# Designing a nanobody against a glutaredoxin

How can a binder cover exposed hydrophobic side chains while accommodating the charges beside them? This site on glutaredoxin from Marinococcus luteus poses that problem, mixing nonpolar groups with acidic and basic ones on a surface made of loops and a helical stretch. The binder is a 124-residue nanobody (VHH).

Target sequence: MVTLYTIDGCQDCWHWREMLEKNHISFREKNLFTDKQAVNDLLASIGEVKAPVLLCRKKQIPLSSVLASHC

Starting binder: QVQLQESGGGLVQAGGSLRLSCAASEHLSEFDTMGWFRQAPGKEREFVAAINSLLRRTYYADSVKGRFTISRDNAKRTQYLQMSSLKPEDTAVYYCAAGKGLGDPRRPEPYDYWGQGTQVTVSS

Computed backbone of the complex, before any changes:
Amino acid sequence: MVTLYTIDGCQDCWHWREMLEKNHISFREKNLFTDKQAVNDLLASIGEVKAPVLLCRKKQIPLSSVLASHC
Amino acid sequence: QVQLQESGGGLVQAGGSLRLSCAASEHLSEFDTMGWFRQAPGKEREFVAAINSLLRRTYYADSVKGRFTISRDNAKRTQYLQMSSLKPEDTAVYYCAAGKGLGDPRRPEPYDYWGQGTQVTVSS
């Protein structure tokens, strides 16, 4: 399961969500402004907080790899 | 016990500039977000500018973009709001705010600590 990390008012986040949906990729979305676990996930996995981010099995993965079904 | 102290307010002519300062009793690294709000008489408090240190992002209200610049000096534990091209509509009490938690920095809810405010008056 791929998880997309987003914030409100983020055009890149919207673009990534659109790309995942158009390509029929199953994903979970976590919002960094409303979900403390989302912040903790990123700190534990990549040591920093940013958006958008895709994690697969707790590791950051590029959008291109997710679109190619490499997760 | 966190205290925020604003300074630098006053009377300025339209088109002028003013720099507000917000001195904190703690290191600025203690806060995930720190910013400025303002309230004009008879109006609701509105967002002006903020820095979110977790996301390393700076936010401005549309009404001040291009005219105001938020910055900080960590050694002095001080956040600044440089205001340029001031308009009478910028007249308000300006509040410094800081928070240690999640949330959209453009909304008041993430901010746990607030200063007493400093008056800015822009004359035509």

All structures and binding outcomes here come from computation, not experiment. Residues are numbered sequentially along each chain, without an antibody numbering scheme.

At the start, the binder's CDR2 loop sets L55 against target I7, F33, V49 and K50, while R57 rests on I7 and hydrogen-bonds to the backbone of A51. In CDR3, L102 lies against target K36 and V39, D104 and P105 contact F33, and R106 hydrogen-bonds to the backbone of D8.

Each trial makes one edit to the binder and compares it with the reference, the best design so far.

## Trial 1: L102V

Does the L102V variant retain less affinity than the reference?

Prediction: No, it retains about the same.

In CDR3, leucine contacts target K36 and V39, whereas the shorter valine reaches only V39. The contact with K36 seems to contribute little here. The starting design remains the reference.

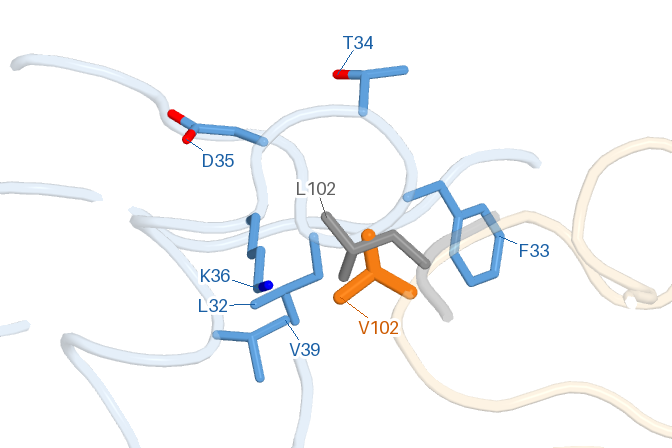
L102V near target K36 and V39, with the old side chain gray, the new one orange and target residues blue. In every panel, a dashed line is a polar contact in that particular model; the text follows the consensus of the predictions, so the two can differ.

## Trial 2: L54I

True or false: L54I would cost the binder some of its binding.

Prediction: True, binding is lost.

This CDR2 leucine only grazes target V49, and with isoleucine the complex has no reliable modelled arrangement. So light a contact hardly explains the loss, though isoleucine's branch next to the backbone may suit the loop poorly. Leucine stays.

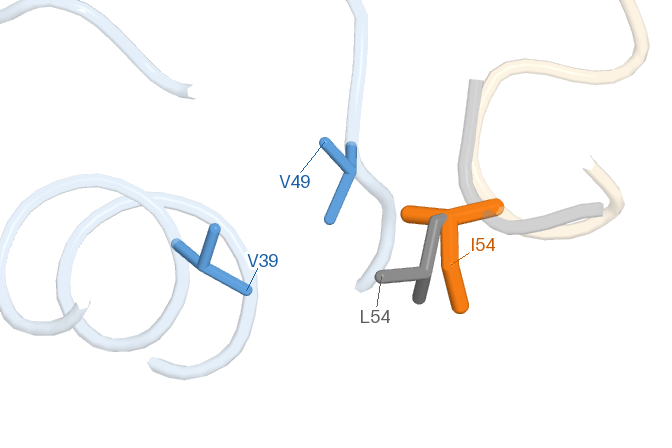
L54I laid onto the reference's pose, beside target V39 and V49.

## Trial 3: L55S

Is L55S an upgrade over the reference for binding?

Prediction: No, it is a downgrade.

Binder L55 nestles among target I7, F33, V49 and K50, whose side chains all offer nonpolar carbon. The serine variant cannot be placed with confidence. A small, polar side chain probably leaves this patch uncovered, and the edit is dropped.

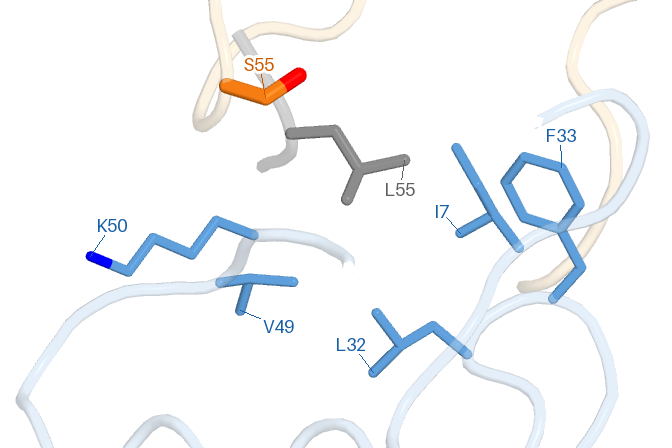
L55S superimposed on the reference's pose, with target I7, F33, V49 and K50.

## Trial 4: L55I

Suppose L55I were present. Would the nanobody become a poorer binder?

Prediction: Yes, a poorer one.

Isoleucine matches leucine in size and hydrophobicity, yet leucine's fit against target I7, F33, V49 and K50 gives way to an uncertain placement. Together with the serine result, this suggests that shape matters here as well as nonpolar bulk. L55 is kept.

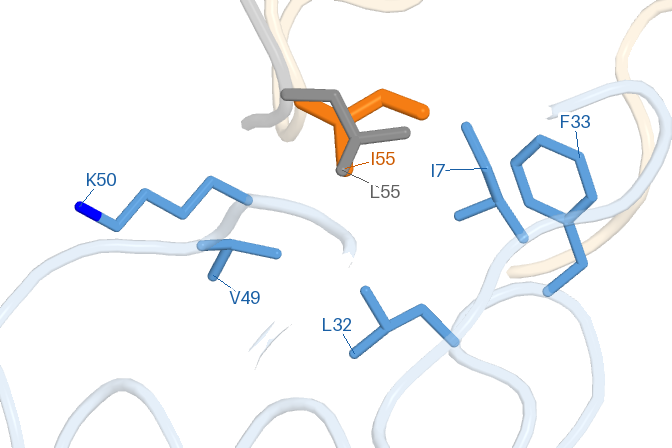
L55I among target I7, F33, V49 and K50.

## Trial 5: G103V

Assess whether the G103V variant is likely to gain or lose affinity.

Prediction: Likely to gain affinity.

Glycine and valine at this CDR3 position both just brush target F33, so their contacts do not explain the gain. Valine allows fewer backbone conformations and may steady the loop. G103V joins the reference.

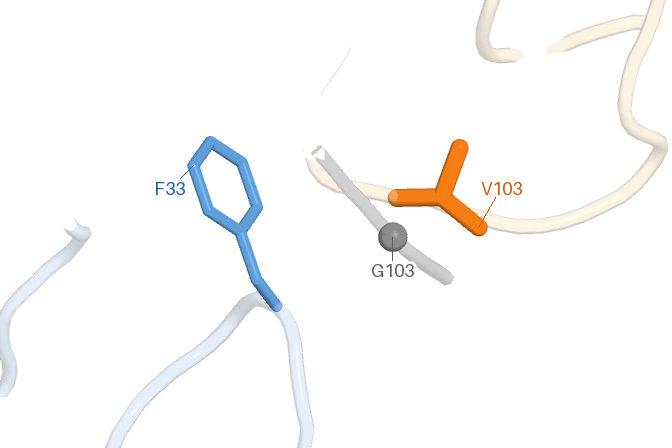
G103V beside target F33.

## Trial 6: L54I with V103 present

Does L54I now confer improved recognition of the target?

Prediction: No, recognition worsens greatly.

In the new reference, binder L54 sits more fully against target V49. Isoleucine again yields no dependable pose. The larger penalty may reflect having more packing to lose, and the edit is set aside.

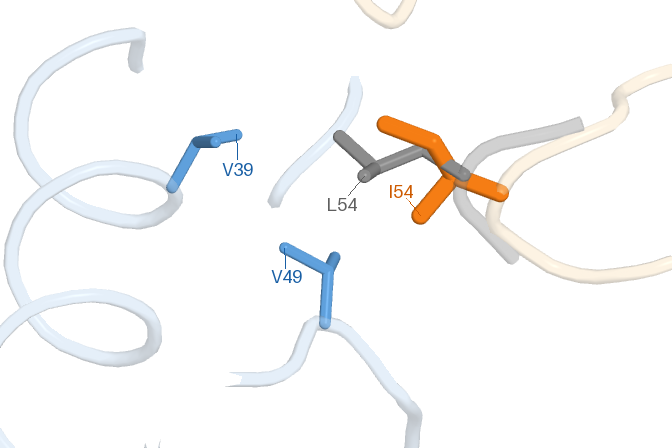
L54I next to target V39 and V49.

## Trial 7: L54N

Does the L54N variant retain less affinity than the reference?

Prediction: Yes, it retains far less.

Asparagine resembles leucine in outline but brings a polar amide where leucine meets target V49. The variant has no convincing modelled fit. A valine side chain offers no hydrogen bonds, so the amide would probably shed water without compensation. The reference is unchanged.

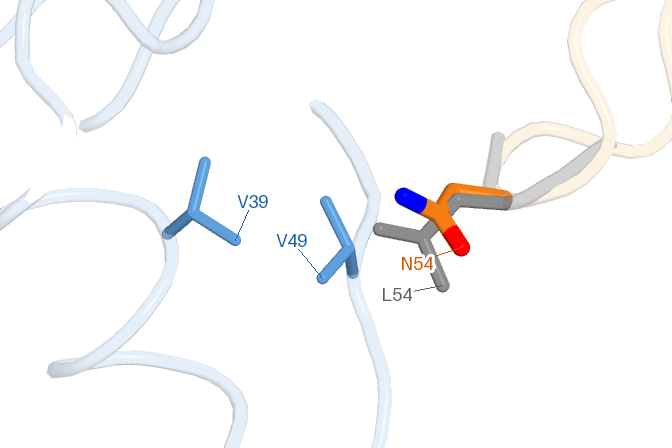
L54N overlaid on the reference's pose, near target V39 and V49.

## Trial 8: D104H

True or false: D104H would cost the binder some of its binding.

Prediction: True, much binding is lost.

Binder D104 contacts target F33 and lies close to D8, another negative charge. Histidine removes that pairing, keeps F33, and both touches and hydrogen-bonds to D8. However, binder R106 loses its hydrogen bond to the D8 backbone. The local improvement may come at the expense of a more valuable neighbouring contact. D104 stays.

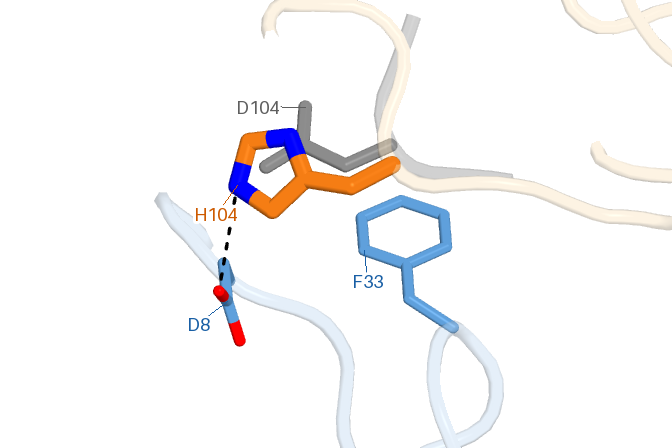
D104H with target D8 and F33.

## Trial 9: N52V

Is N52V an upgrade over the reference for binding?

Prediction: No, it is a large downgrade.

Neither asparagine nor valine at this CDR2 position makes lasting contact with the target, so the interface offers no direct explanation. Asparagine often supports loops through internal hydrogen bonds, which valine's side chain cannot make. N52 is retained.

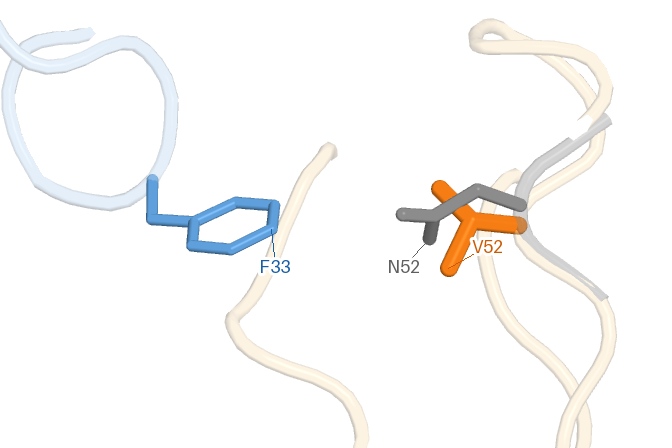
N52V, with target F33 shown.

## Trial 10: L54M

Suppose L54M were present. Would the nanobody become a poorer binder?

Prediction: No, a better one.

Leucine contacts target V49, while methionine reaches both V49 and the helical V39. Its long, flexible, nonpolar chain appears to span the two valines, without isoleucine's early branch or asparagine's polarity. L54M is carried forward alongside G103V.

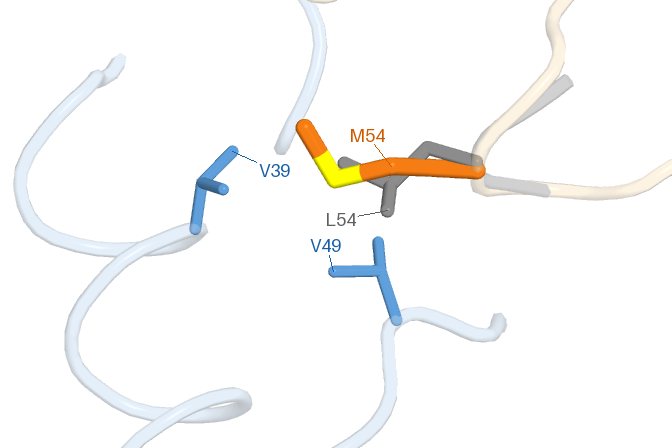
L54M with target V39 and V49.

## Trial 11: R56G

Assess whether the R56G variant is likely to gain or lose affinity.

Prediction: Likely to lose a great deal of affinity.

In CDR2, R56 forms a salt bridge with target E48, and glycine makes no persistent contact. Losing the charge pair is the simplest explanation, although glycine could also loosen the loop. Arginine stays.

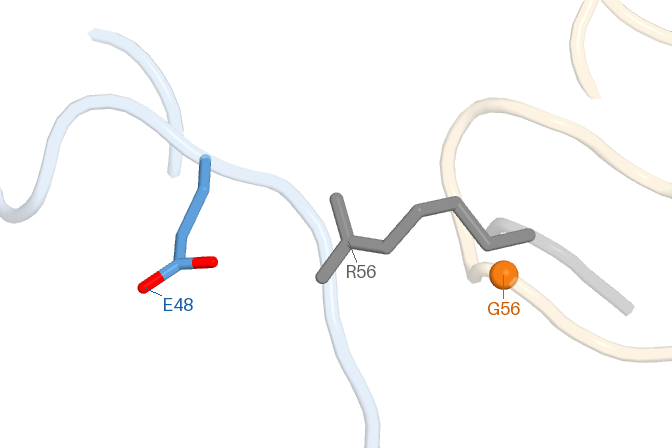
R56G near target E48.

## Trial 12: R106Y

Does R106Y confer improved recognition of the target?

Prediction: No, recognition worsens sharply.

Binder R106 hydrogen-bonds to the backbone of target D8, and with tyrosine the binding arrangement becomes uncertain. Tyrosine can form hydrogen bonds, but its rigid, neutral ring probably cannot reproduce arginine's geometry or its charge near an acidic residue. The edit is discarded.

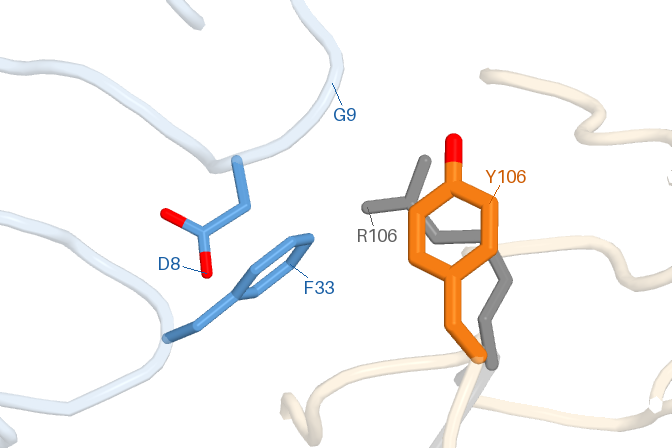
R106Y beside target D8, G9 and F33.

## Trial 13: G101E

Does the G101E variant retain less affinity than the reference?

Prediction: No, it holds more.

Glycine at this CDR3 position has no regular partner on the target. Glutamate lies against target K36 and forms a salt bridge with it. Reaching a complementary charge from a previously unused position plausibly accounts for the gain. The reference now carries G101E, L54M and G103V.

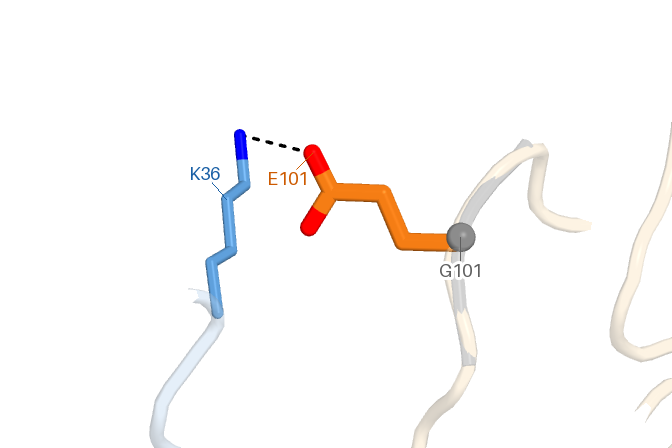
G101E next to target K36.

## Trial 14: M54L

True or false: M54L would cost the binder some of its binding.

Prediction: True, binding is lost.

Restoring leucine keeps the contact with target V49 but gives up V39. This supports the idea that methionine's extra reach is useful, even with E101 present. M54 remains.

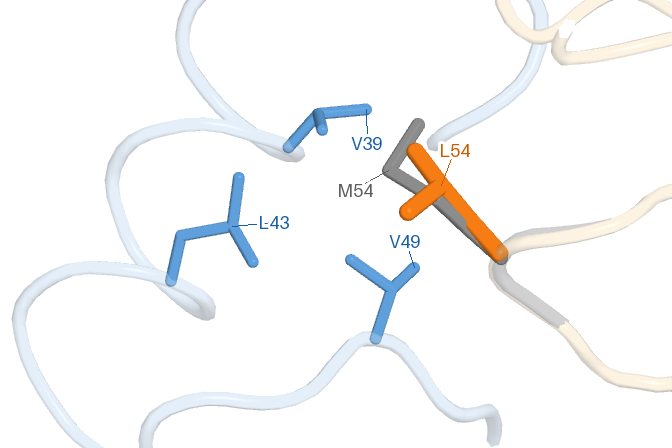
M54L near target V39, L43 and V49.

## Trial 15: R106A

Is R106A an upgrade over the reference for binding?

Prediction: No, it is a major downgrade.

Alanine's methyl group cannot replace arginine's hydrogen bond to the target's D8 backbone, and no trustworthy pose emerges. Since both a small and a bulky replacement fare badly, arginine's own reach and chemistry seem to matter. R106 is kept.

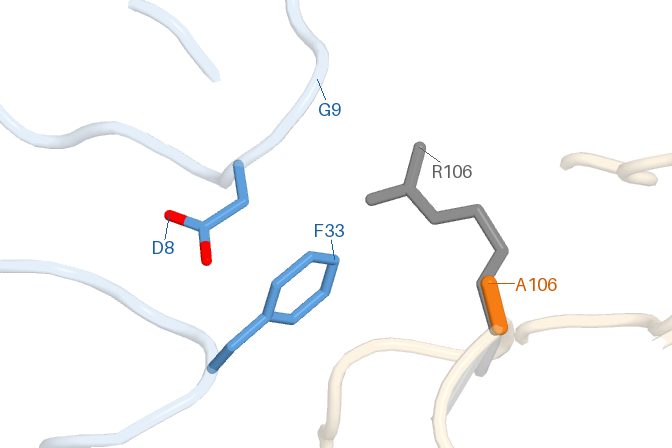
R106A placed on the reference's pose, with target D8, G9 and F33.

## Trial 16: L102A

Suppose L102A were present. Would the nanobody become a poorer binder?

Prediction: Yes, a much poorer one.

Binder L102 now rests against target L32 and F33, instead of its initial partners K36 and V39. The alanine variant has no well-defined placement, probably because too little nonpolar surface remains. Valine was tolerated earlier, but it is larger than alanine and had different surroundings. Leucine stays.

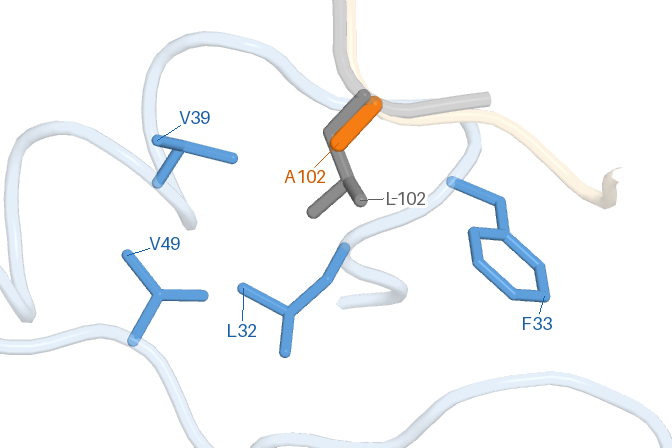
L102A mapped onto the reference's pose, near target L32, F33, V39 and V49.

## Trial 17: L55Q

Assess whether the L55Q variant is likely to gain or lose affinity.

Prediction: Likely to lose much of its affinity.

Binder L55 still contacts target I7, F33, V49 and K50, whereas glutamine leaves the pose in doubt. It has more reach than serine, but its amide is probably a poor match for this mostly hydrophobic patch. The edit is not adopted.

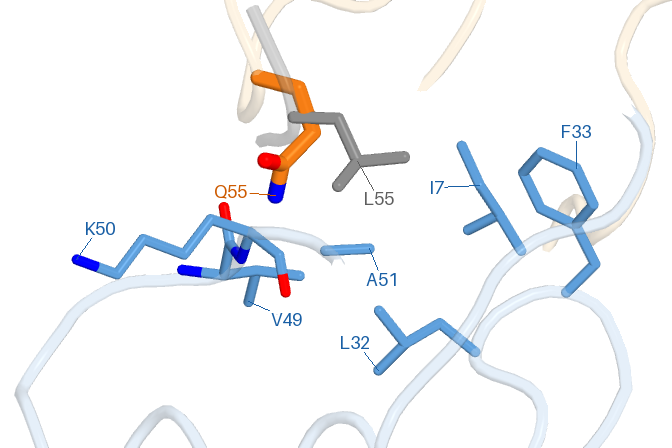
L55Q laid onto the reference's pose, among target I7, F33, V49 and K50.

## The resulting design

The best design overall combines L54M, G101E and G103V. It is predicted to bind far better than the starting nanobody, and its interface is modelled with confidence.

Final binder: QVQLQESGGGLVQAGGSLRLSCAASEHLSEFDTMGWFRQAPGKEREFVAAINSMLRRTYYADSVKGRFTISRDNAKRTQYLQMSSLKPEDTAVYYCAAGKELVDPRRPEPYDYWGQGTQVTVSS

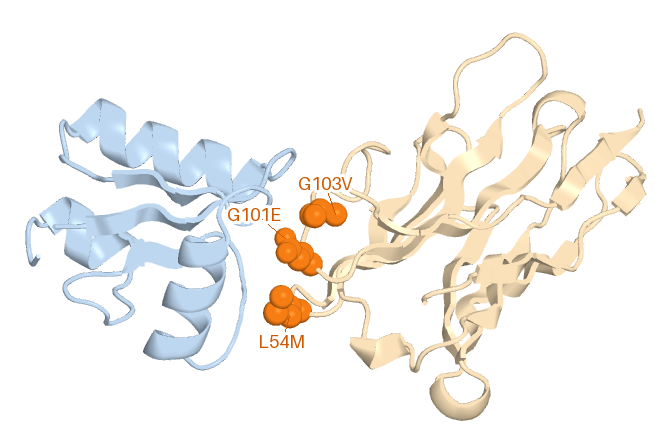
The final complex, with the target pale blue, the binder pale orange and side chains that differ from the start as orange spheres.

## What this target wants from a binder

The predictions favor a well-fitted hydrophobic centre. That means leucine at binder position 55 against target I7, F33, V49 and K50, methionine at 54 spanning V39 and V49, and a substantial nonpolar side chain such as leucine at 102 against L32 and F33.

Around that centre, they favor matched polar partners: binder R56 with target E48, E101 with K36, and R106 with the D8 backbone. Binder R57 and P105 also contact the target, but their importance is untested. Valine at 103 and asparagine at 52 are preferred, perhaps for loop shape.

The computed outcomes argue against isoleucine or the polar replacements tried at 54 and 55, alanine at 102, and removing arginine from 56 or 106. They also favor D104 over histidine despite the nearby target D8, so an edit that relieves an apparent charge conflict should be checked for what it does to neighbouring contacts.